# Binding a strand of Plasmodium LSm3

A phenylalanine on a β-strand sits at the center of this site on the putative U6 snRNA-associated Sm-like protein LSm3 from Plasmodium. A 94-residue minibinder pairs its fourth strand with that strand and lays a helix across the ring.

Target sequence: MEKIALIQNPLDYIRLNMEEEIFLKCKGDRELIGKLDAYDNHLNMILSNVRETYKYSVKENDEETVKKMERNLDMVFVRGDSIILVSSAMK

Starting binder: HSGKIKNIQRVKLIRLKNGKPVEEADLVLYQLDGEMKKVFKSKKHKVKGWIYGKLPKTAKELRELAKNIAKLLALKFGFDEVEMGESDNNDLPN

Structure prediction before any mutation:
Amino acid sequence: MEKIALIQNPLDYIRLNMEEEIFLKCKGDRELIGKLDAYDNHLNMILSNVRETYKYSVKENDEETVKKMERNLDMVFVRGDSIILVSSAMK
Amino acid sequence: HSGKIKNIQRVKLIRLKNGKPVEEADLVLYQLDGEMKKVFKSKKHKVKGWIYGKLPKTAKELRELAKNIAKLLALKFGFDEVEMGESDNNDLPN
């Protein structure tokens, strides 16, 4: 039914997403959605038309709430050592 | 809130045609406010951006980071050679 990725090697998965929008979860509670323009064997990547989301917690009247800040970035270089998770962008 | 720019590394990208240089582009990496940033400028593009990842701890690591970024930019924009340039205001050990 659904296409299941049989590839566990991140490089193979990344190759399949060239020129497409991808989602990256990065260290420091940052998430990026952007078009994958280039990558290397160390998972260093260049993304374009990137939407960055940064999430953090704040204490208010109630216990704790999660807030986020978003910004648009024309181009981002991401070192491979900062990447926690790579996936296709959602619908 | 102006921070001090430091740990500057320059890289030149060169497009060849018939073995001869026909275009140059410049990449400058720098550190500001605890973040590494870049400016890439070519004949047709001027791009500022962020560099996500661990900060370089040595001058060698800074040069390698700049080289890696330049290589990916060369792939994206069709440049053939990467030439490491000068570093400046560097407070990193070698």

All structures here, and all verdicts on whether a substitution helps or harms binding, are computed rather than measured. Each step modifies the current lead, meaning the best design so far, and only improvements are carried forward.

## The helix and the paired strand

The first step, p.Leu72Trp, alters a binder helix residue nestled among target Ala38, Tyr39, Asn44, Met45, Ile46 and the central Phe77. In the model, it seems highly unfavorable to binding. No reliable pose emerges, probably because the indole is too bulky for this pocket.

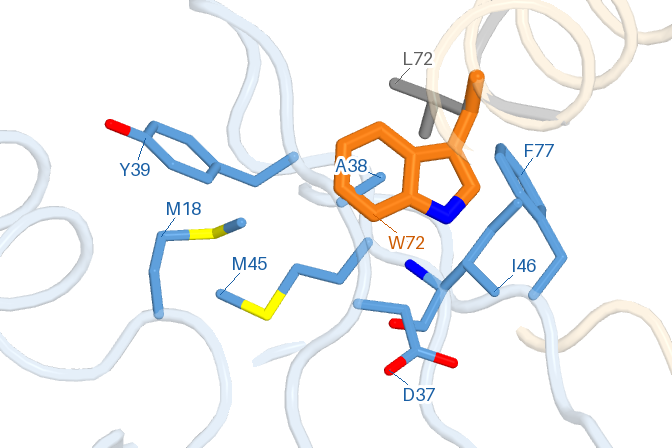
Overlay of p.Leu72Trp on the earlier pose, with the old side chain gray, the new one orange, and target residues including Ile46 and Phe77 blue. Throughout, dashed lines are the polar contacts of just the one model drawn; the text follows the consensus of the predictions, so the two can differ.

On the binder's strand, p.Tyr52Asp replaces a ring that touches target Arg30, Leu32, Val76 and Val78 and hydrogen-bonds to target Glu52. Upon this substitution, the complex is predicted to form less readily. Its geometry becomes uncertain; a short, charged side chain likely covers the hydrophobic patch poorly.

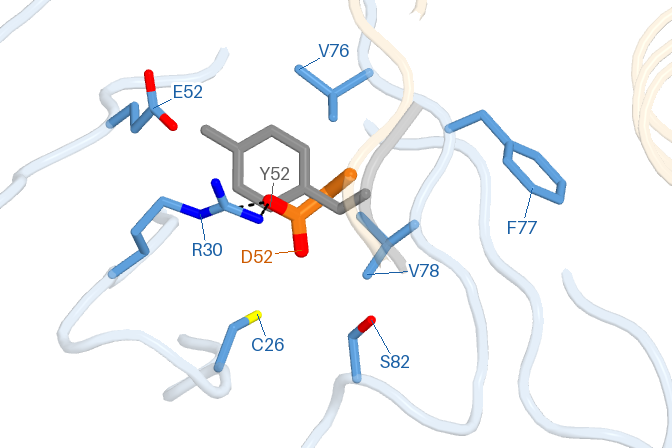
Substitution p.Tyr52Asp beside target Arg30, Glu52, Val76 and Val78.

Helix residue Leu65 rests against target Phe77 and Arg79. Introducing p.Leu65Ile is predicted to render the binder less potent. Isoleucine keeps the Arg79 contact but loses Phe77, perhaps because it branches nearer the backbone. Binder Tyr52 also stops packing against target Glu52.

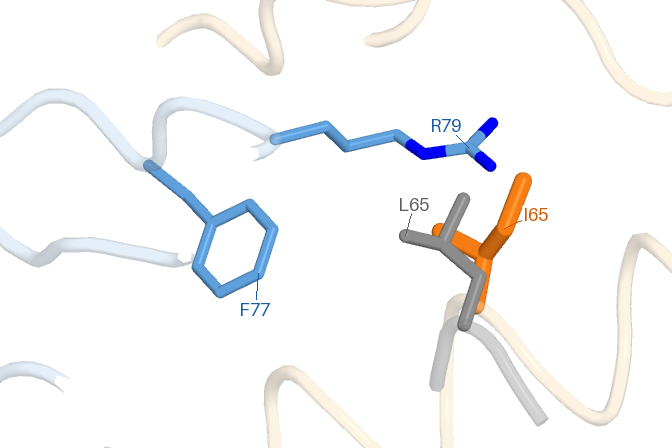
Substitution p.Leu65Ile with target Phe77 and Arg79.

Next comes p.Lys76Gly + p.Phe77Leu. Binder Lys76 forms a salt bridge with target Asp37 and touches target Met75, which the binder's own Phe77 only grazes. Against the current lead, the pair sharply lowers predicted affinity and leaves no dependable pose. Glycine removes the charge and may loosen the helix, though neither substitution is tested alone.

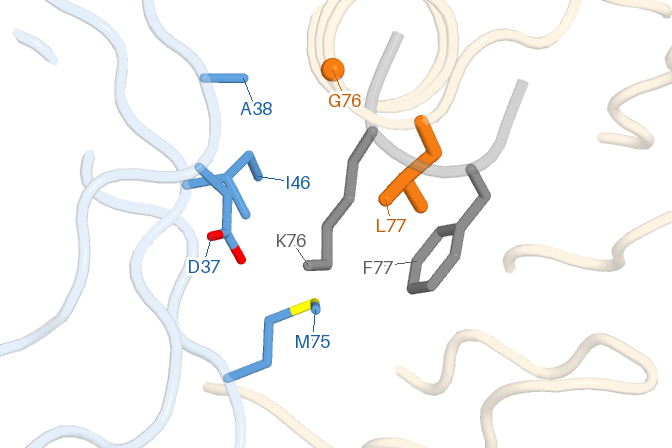
Substitutions p.Lys76Gly + p.Phe77Leu near target Asp37 and Met75.

With p.Trp50Leu + p.Tyr52Ile, two strand aromatics shrink: Trp50, lying against target Leu73, and Tyr52, on the patch around target Val76. The pair seems favorable to modelled binding and joins the current lead. Backbone hydrogen bonds to target Phe77 and Arg79 persist, and Ile52 still covers the patch. Contacts with target Leu73 and Glu52 disappear, while binder Glu35 gains a salt bridge to target Arg71. Smaller hydrophobic residues may seat the strand better, but the credit cannot be divided.

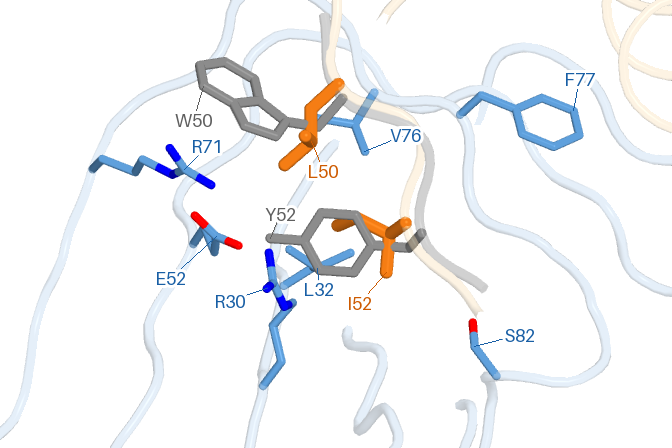
Substitutions p.Trp50Leu + p.Tyr52Ile with target Arg30, Leu32, Arg71 and Val76.

Back on the helix, p.Asn68His + p.Leu72Tyr changes the pocket leucine and an asparagine that skims target Asn44 and Phe77. With both in place, the complex is expected to form far less readily, and the binder cannot be placed reliably. A ring at 72 may again crowd the pocket, although His68 could contribute.

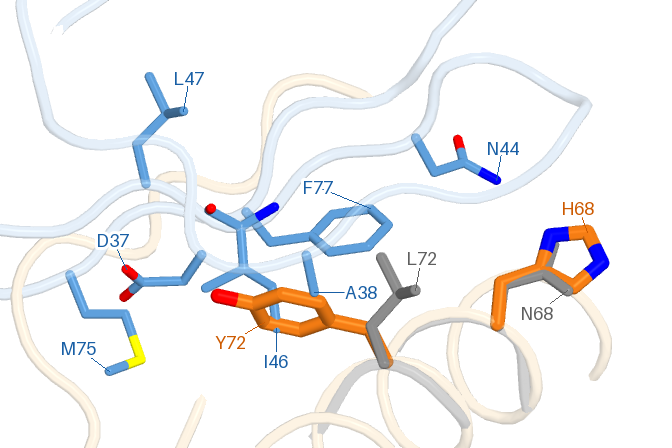
Overlay of p.Asn68His + p.Leu72Tyr on the earlier pose, near target Asn44, Ile46 and Phe77.

The step p.Glu35Asp + p.Leu73Glu shortens the acid paired with target Arg71 and replaces a helix leucine touching target Ile46. It renders the modelled binder much less potent, with no trustworthy pose. Burying a charge, overstretching the salt bridge, or both could be responsible.

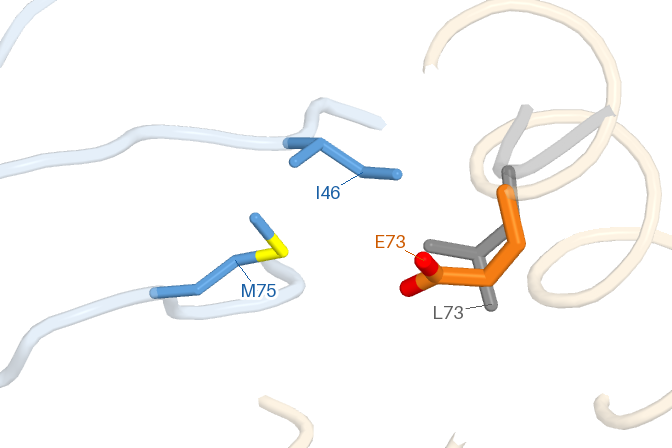
Overlay of p.Leu73Glu on the earlier pose, beside target Ile46 and Met75.

## The loop and its neighbors

In the loop after the paired strand, p.Lys54Pro replaces a lysine whose backbone hydrogen-bonds to target Arg79. With the current lead as baseline, it raises predicted affinity and is kept. Proline retains the bond and adds packing against target Arg79 and Asp81; its ring may hold the loop in a suitable shape.

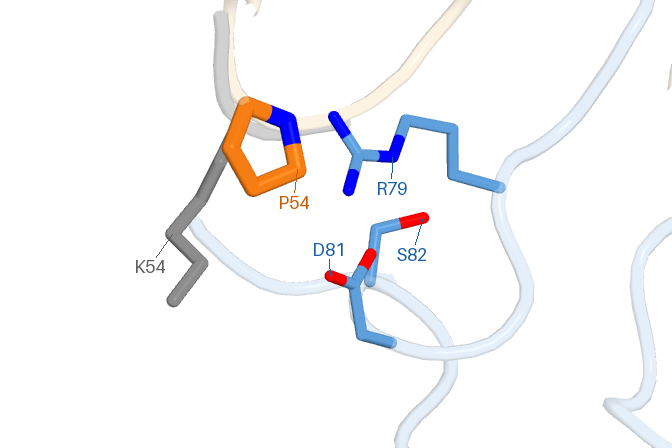
Substitution p.Lys54Pro with target Arg79, Asp81 and Ser82.

Next door, binder Gly53 only brushes target Arg79 and Ser82. Placed in the current lead, p.Gly53Trp seems unfavorable to computed binding. Tryptophan reaches target Asn44, Phe77, Val78 and Arg79, and binder Leu50 gains contacts too. However, Pro54 loses target Asp81 and Leu72 loses target Ala38, suggesting that the bulk displaces its neighbors.

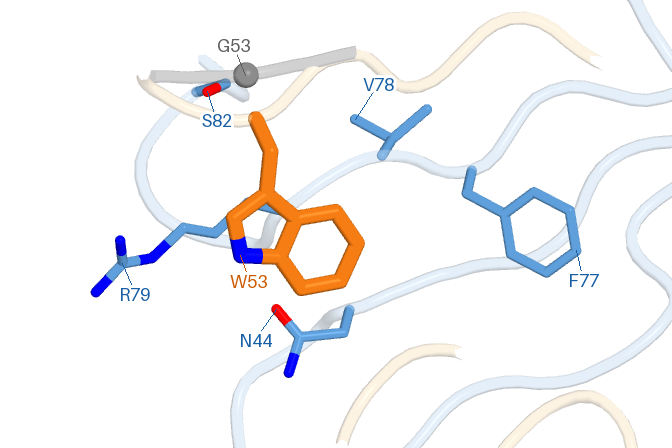
Substitution p.Gly53Trp among target Asn44, Phe77, Val78 and Arg79.

The pair p.Ile51Trp + p.Glu61Asn changes a strand residue resting on target Phe77 and a helix residue with no steady target contact. Afterward, the complex is predicted to form much less readily. No clear pose remains; crowding by tryptophan is plausible, though its effect is not isolated.

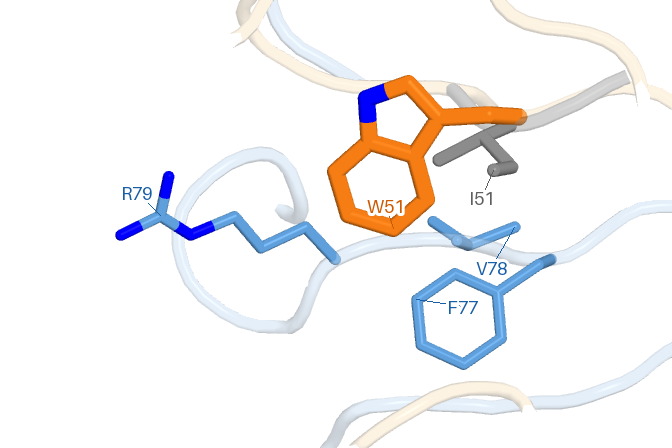
Substitution p.Ile51Trp beside target Phe77, Val78 and Arg79.

With p.Pro54Leu, the binder exchanges the proline lying against target Arg79 and Asp81. This is expected to render it less potent. Only the backbone hydrogen bond to Arg79 survives, suggesting that proline's shape matters more than hydrophobicity here.

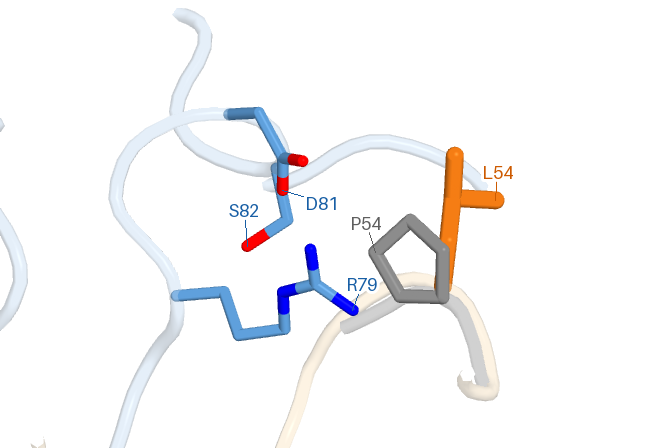
Substitution p.Pro54Leu with target Arg79, Asp81 and Ser82.

## Around target Met75 and Phe77

At the helix end, p.Phe77Trp enlarges the binder ring that grazes target Met75. It seems inconsequential for predicted binding. Tryptophan does settle against the methionine, so an added contact need not mean added affinity.

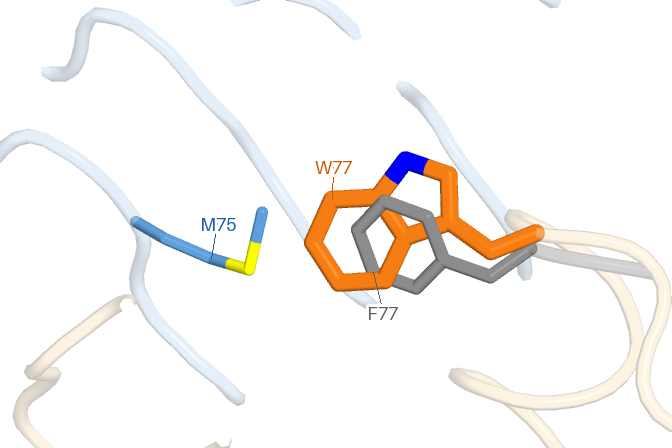
Binder substitution p.Phe77Trp beside target Met75.

The substitution p.Lys76Arg preserves the charge of the residue touching target Asp37 and Met75. Upon this exchange, the modelled complex forms less readily. The salt bridge remains, as does the nearby positive charge of target Lys35, and binder Leu50 gains target Leu73. Arginine loses the Met75 contact, which may explain the decline.

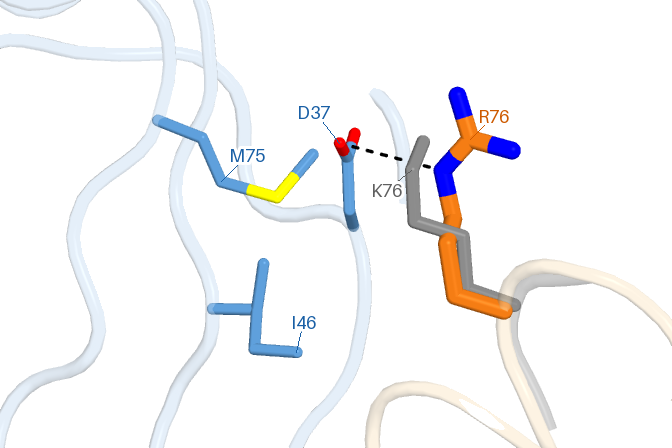
Substitution p.Lys76Arg with target Asp37, Ile46 and Met75.

Next, p.Leu72His revisits the leucine in the pocket by target Tyr39, Ile46 and Phe77. It is predicted to render the binder far less potent, and no convincing pose results. Every ring tried here fares badly, suggesting a pocket suited to an aliphatic side chain.

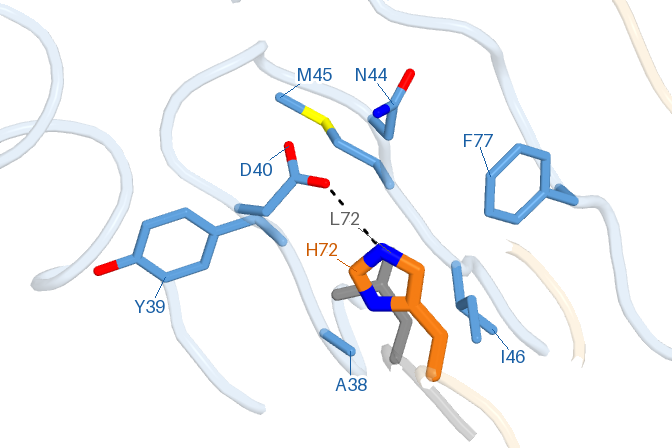
Substitution p.Leu72His among target Ala38, Tyr39, Ile46 and Phe77.

In p.Gly53Ala + p.Ile69Lys, the glycine near target Arg79 gains a methyl group and a helix residue on target Phe77 gains a charge. Relative to the current lead, computed affinity falls steeply and the pose becomes uncertain. Burying lysine is a likely cost, though the loop may also need glycine.

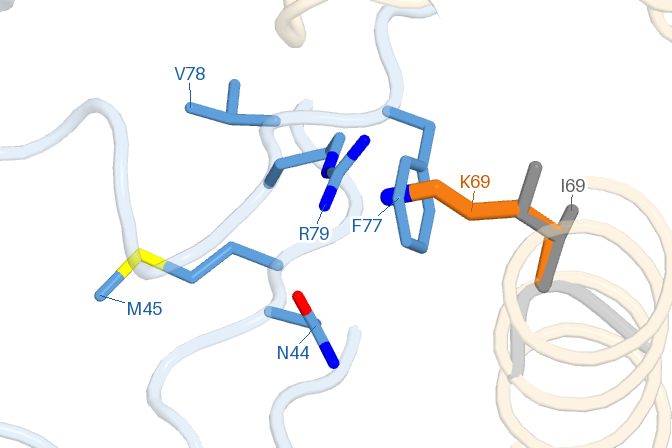
Overlay of p.Ile69Lys on the earlier pose, near target Asn44, Phe77 and Arg79.

On the binder's third strand, Lys38 makes only glancing contact with target Met75 and Phe77. In the model, p.Lys38Phe seems highly favorable to binding, and it enters the current lead. The ring lies against Met75, whose backbone now hydrogen-bonds to that of binder Leu50, although Pro54 loses target Asp81. Covering the methionine with a nonpolar group probably supports longer strand pairing.

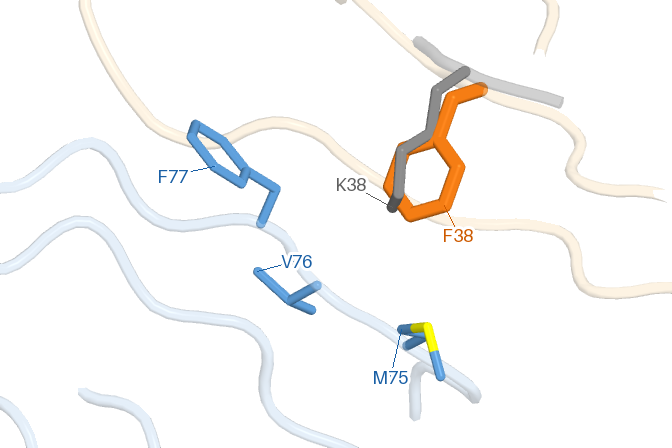
Substitution p.Lys38Phe with target Met75, Val76 and Phe77.

The step p.Leu65Ile + p.Asn68Tyr alters the leucine on target Phe77 and Arg79 and the asparagine skimming target Asn44 and Phe77. The complex is predicted to form about as readily as before. Ile65 again loses Phe77, but Tyr68 reaches that ring and target His42, while binder Glu61 forms a salt bridge with target Arg79. These gains may offset the loss.

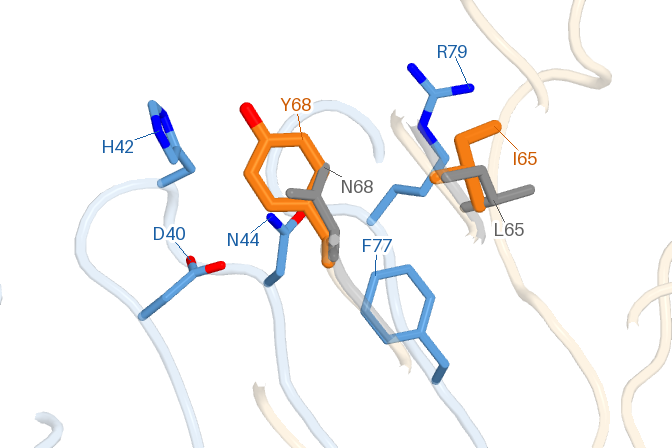
Substitutions p.Leu65Ile + p.Asn68Tyr with target His42, Phe77 and Arg79.

Binder Leu50 now touches target Leu73 and pairs with the backbone of target Met75 and Phe77. Introducing p.Leu50Val leaves the binder's predicted potency about the same. Valine keeps these contacts, and Pro54 regains target Asp81. Position 50 probably works mainly through its backbone.

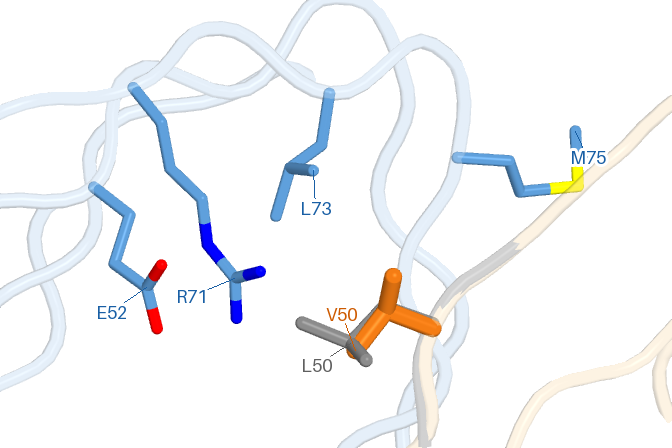
Substitution p.Leu50Val near target Arg71, Leu73 and Met75.

## The whole interface

The best design carries p.Lys38Phe + p.Trp50Leu + p.Tyr52Ile + p.Lys54Pro. It is predicted to bind far better than the start, with a confidently modelled interface.

Final sequence: HSGKIKNIQRVKLIRLKNGKPVEEADLVLYQLDGEMKFVFKSKKHKVKGLIIGPLPKTAKELRELAKNIAKLLALKFGFDEVEMGESDNNDLPN

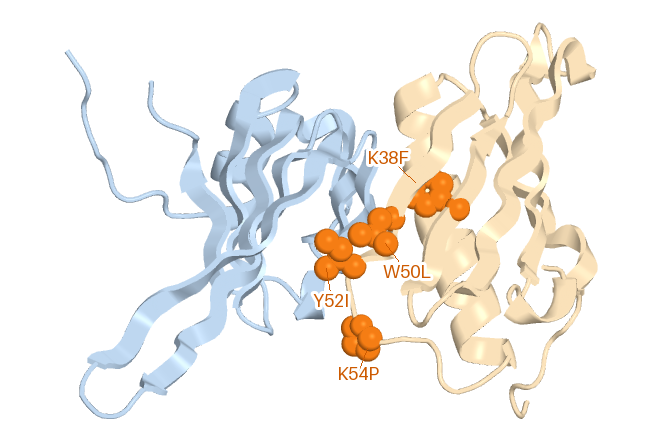
The final complex, with the target pale blue, the binder pale orange and the substituted side chains as orange spheres.

The predictions favor a binder strand that pairs with the backbone of target Met75, Phe77 and Arg79. Leucine or valine serves at binder position 50, a hydrophobic residue such as isoleucine at 52, and glycine and proline at 53 and 54.

They also favor nonpolar cover: binder Ile51, Leu65, Ile69 and Leu72 around target Phe77, and binder Phe38 and Val47 over target Met75. Charges fit where they have partners, as with binder Lys76 opposite target Asp37 and binder Glu35 opposite target Arg71.

In the binder, the predictions argue against rings at 72, aspartate at 52 and bulk at 53. Tryptophan at 51, glycine at 76 and charges at 69 or 73 also look risky, though that evidence comes only from paired substitutions.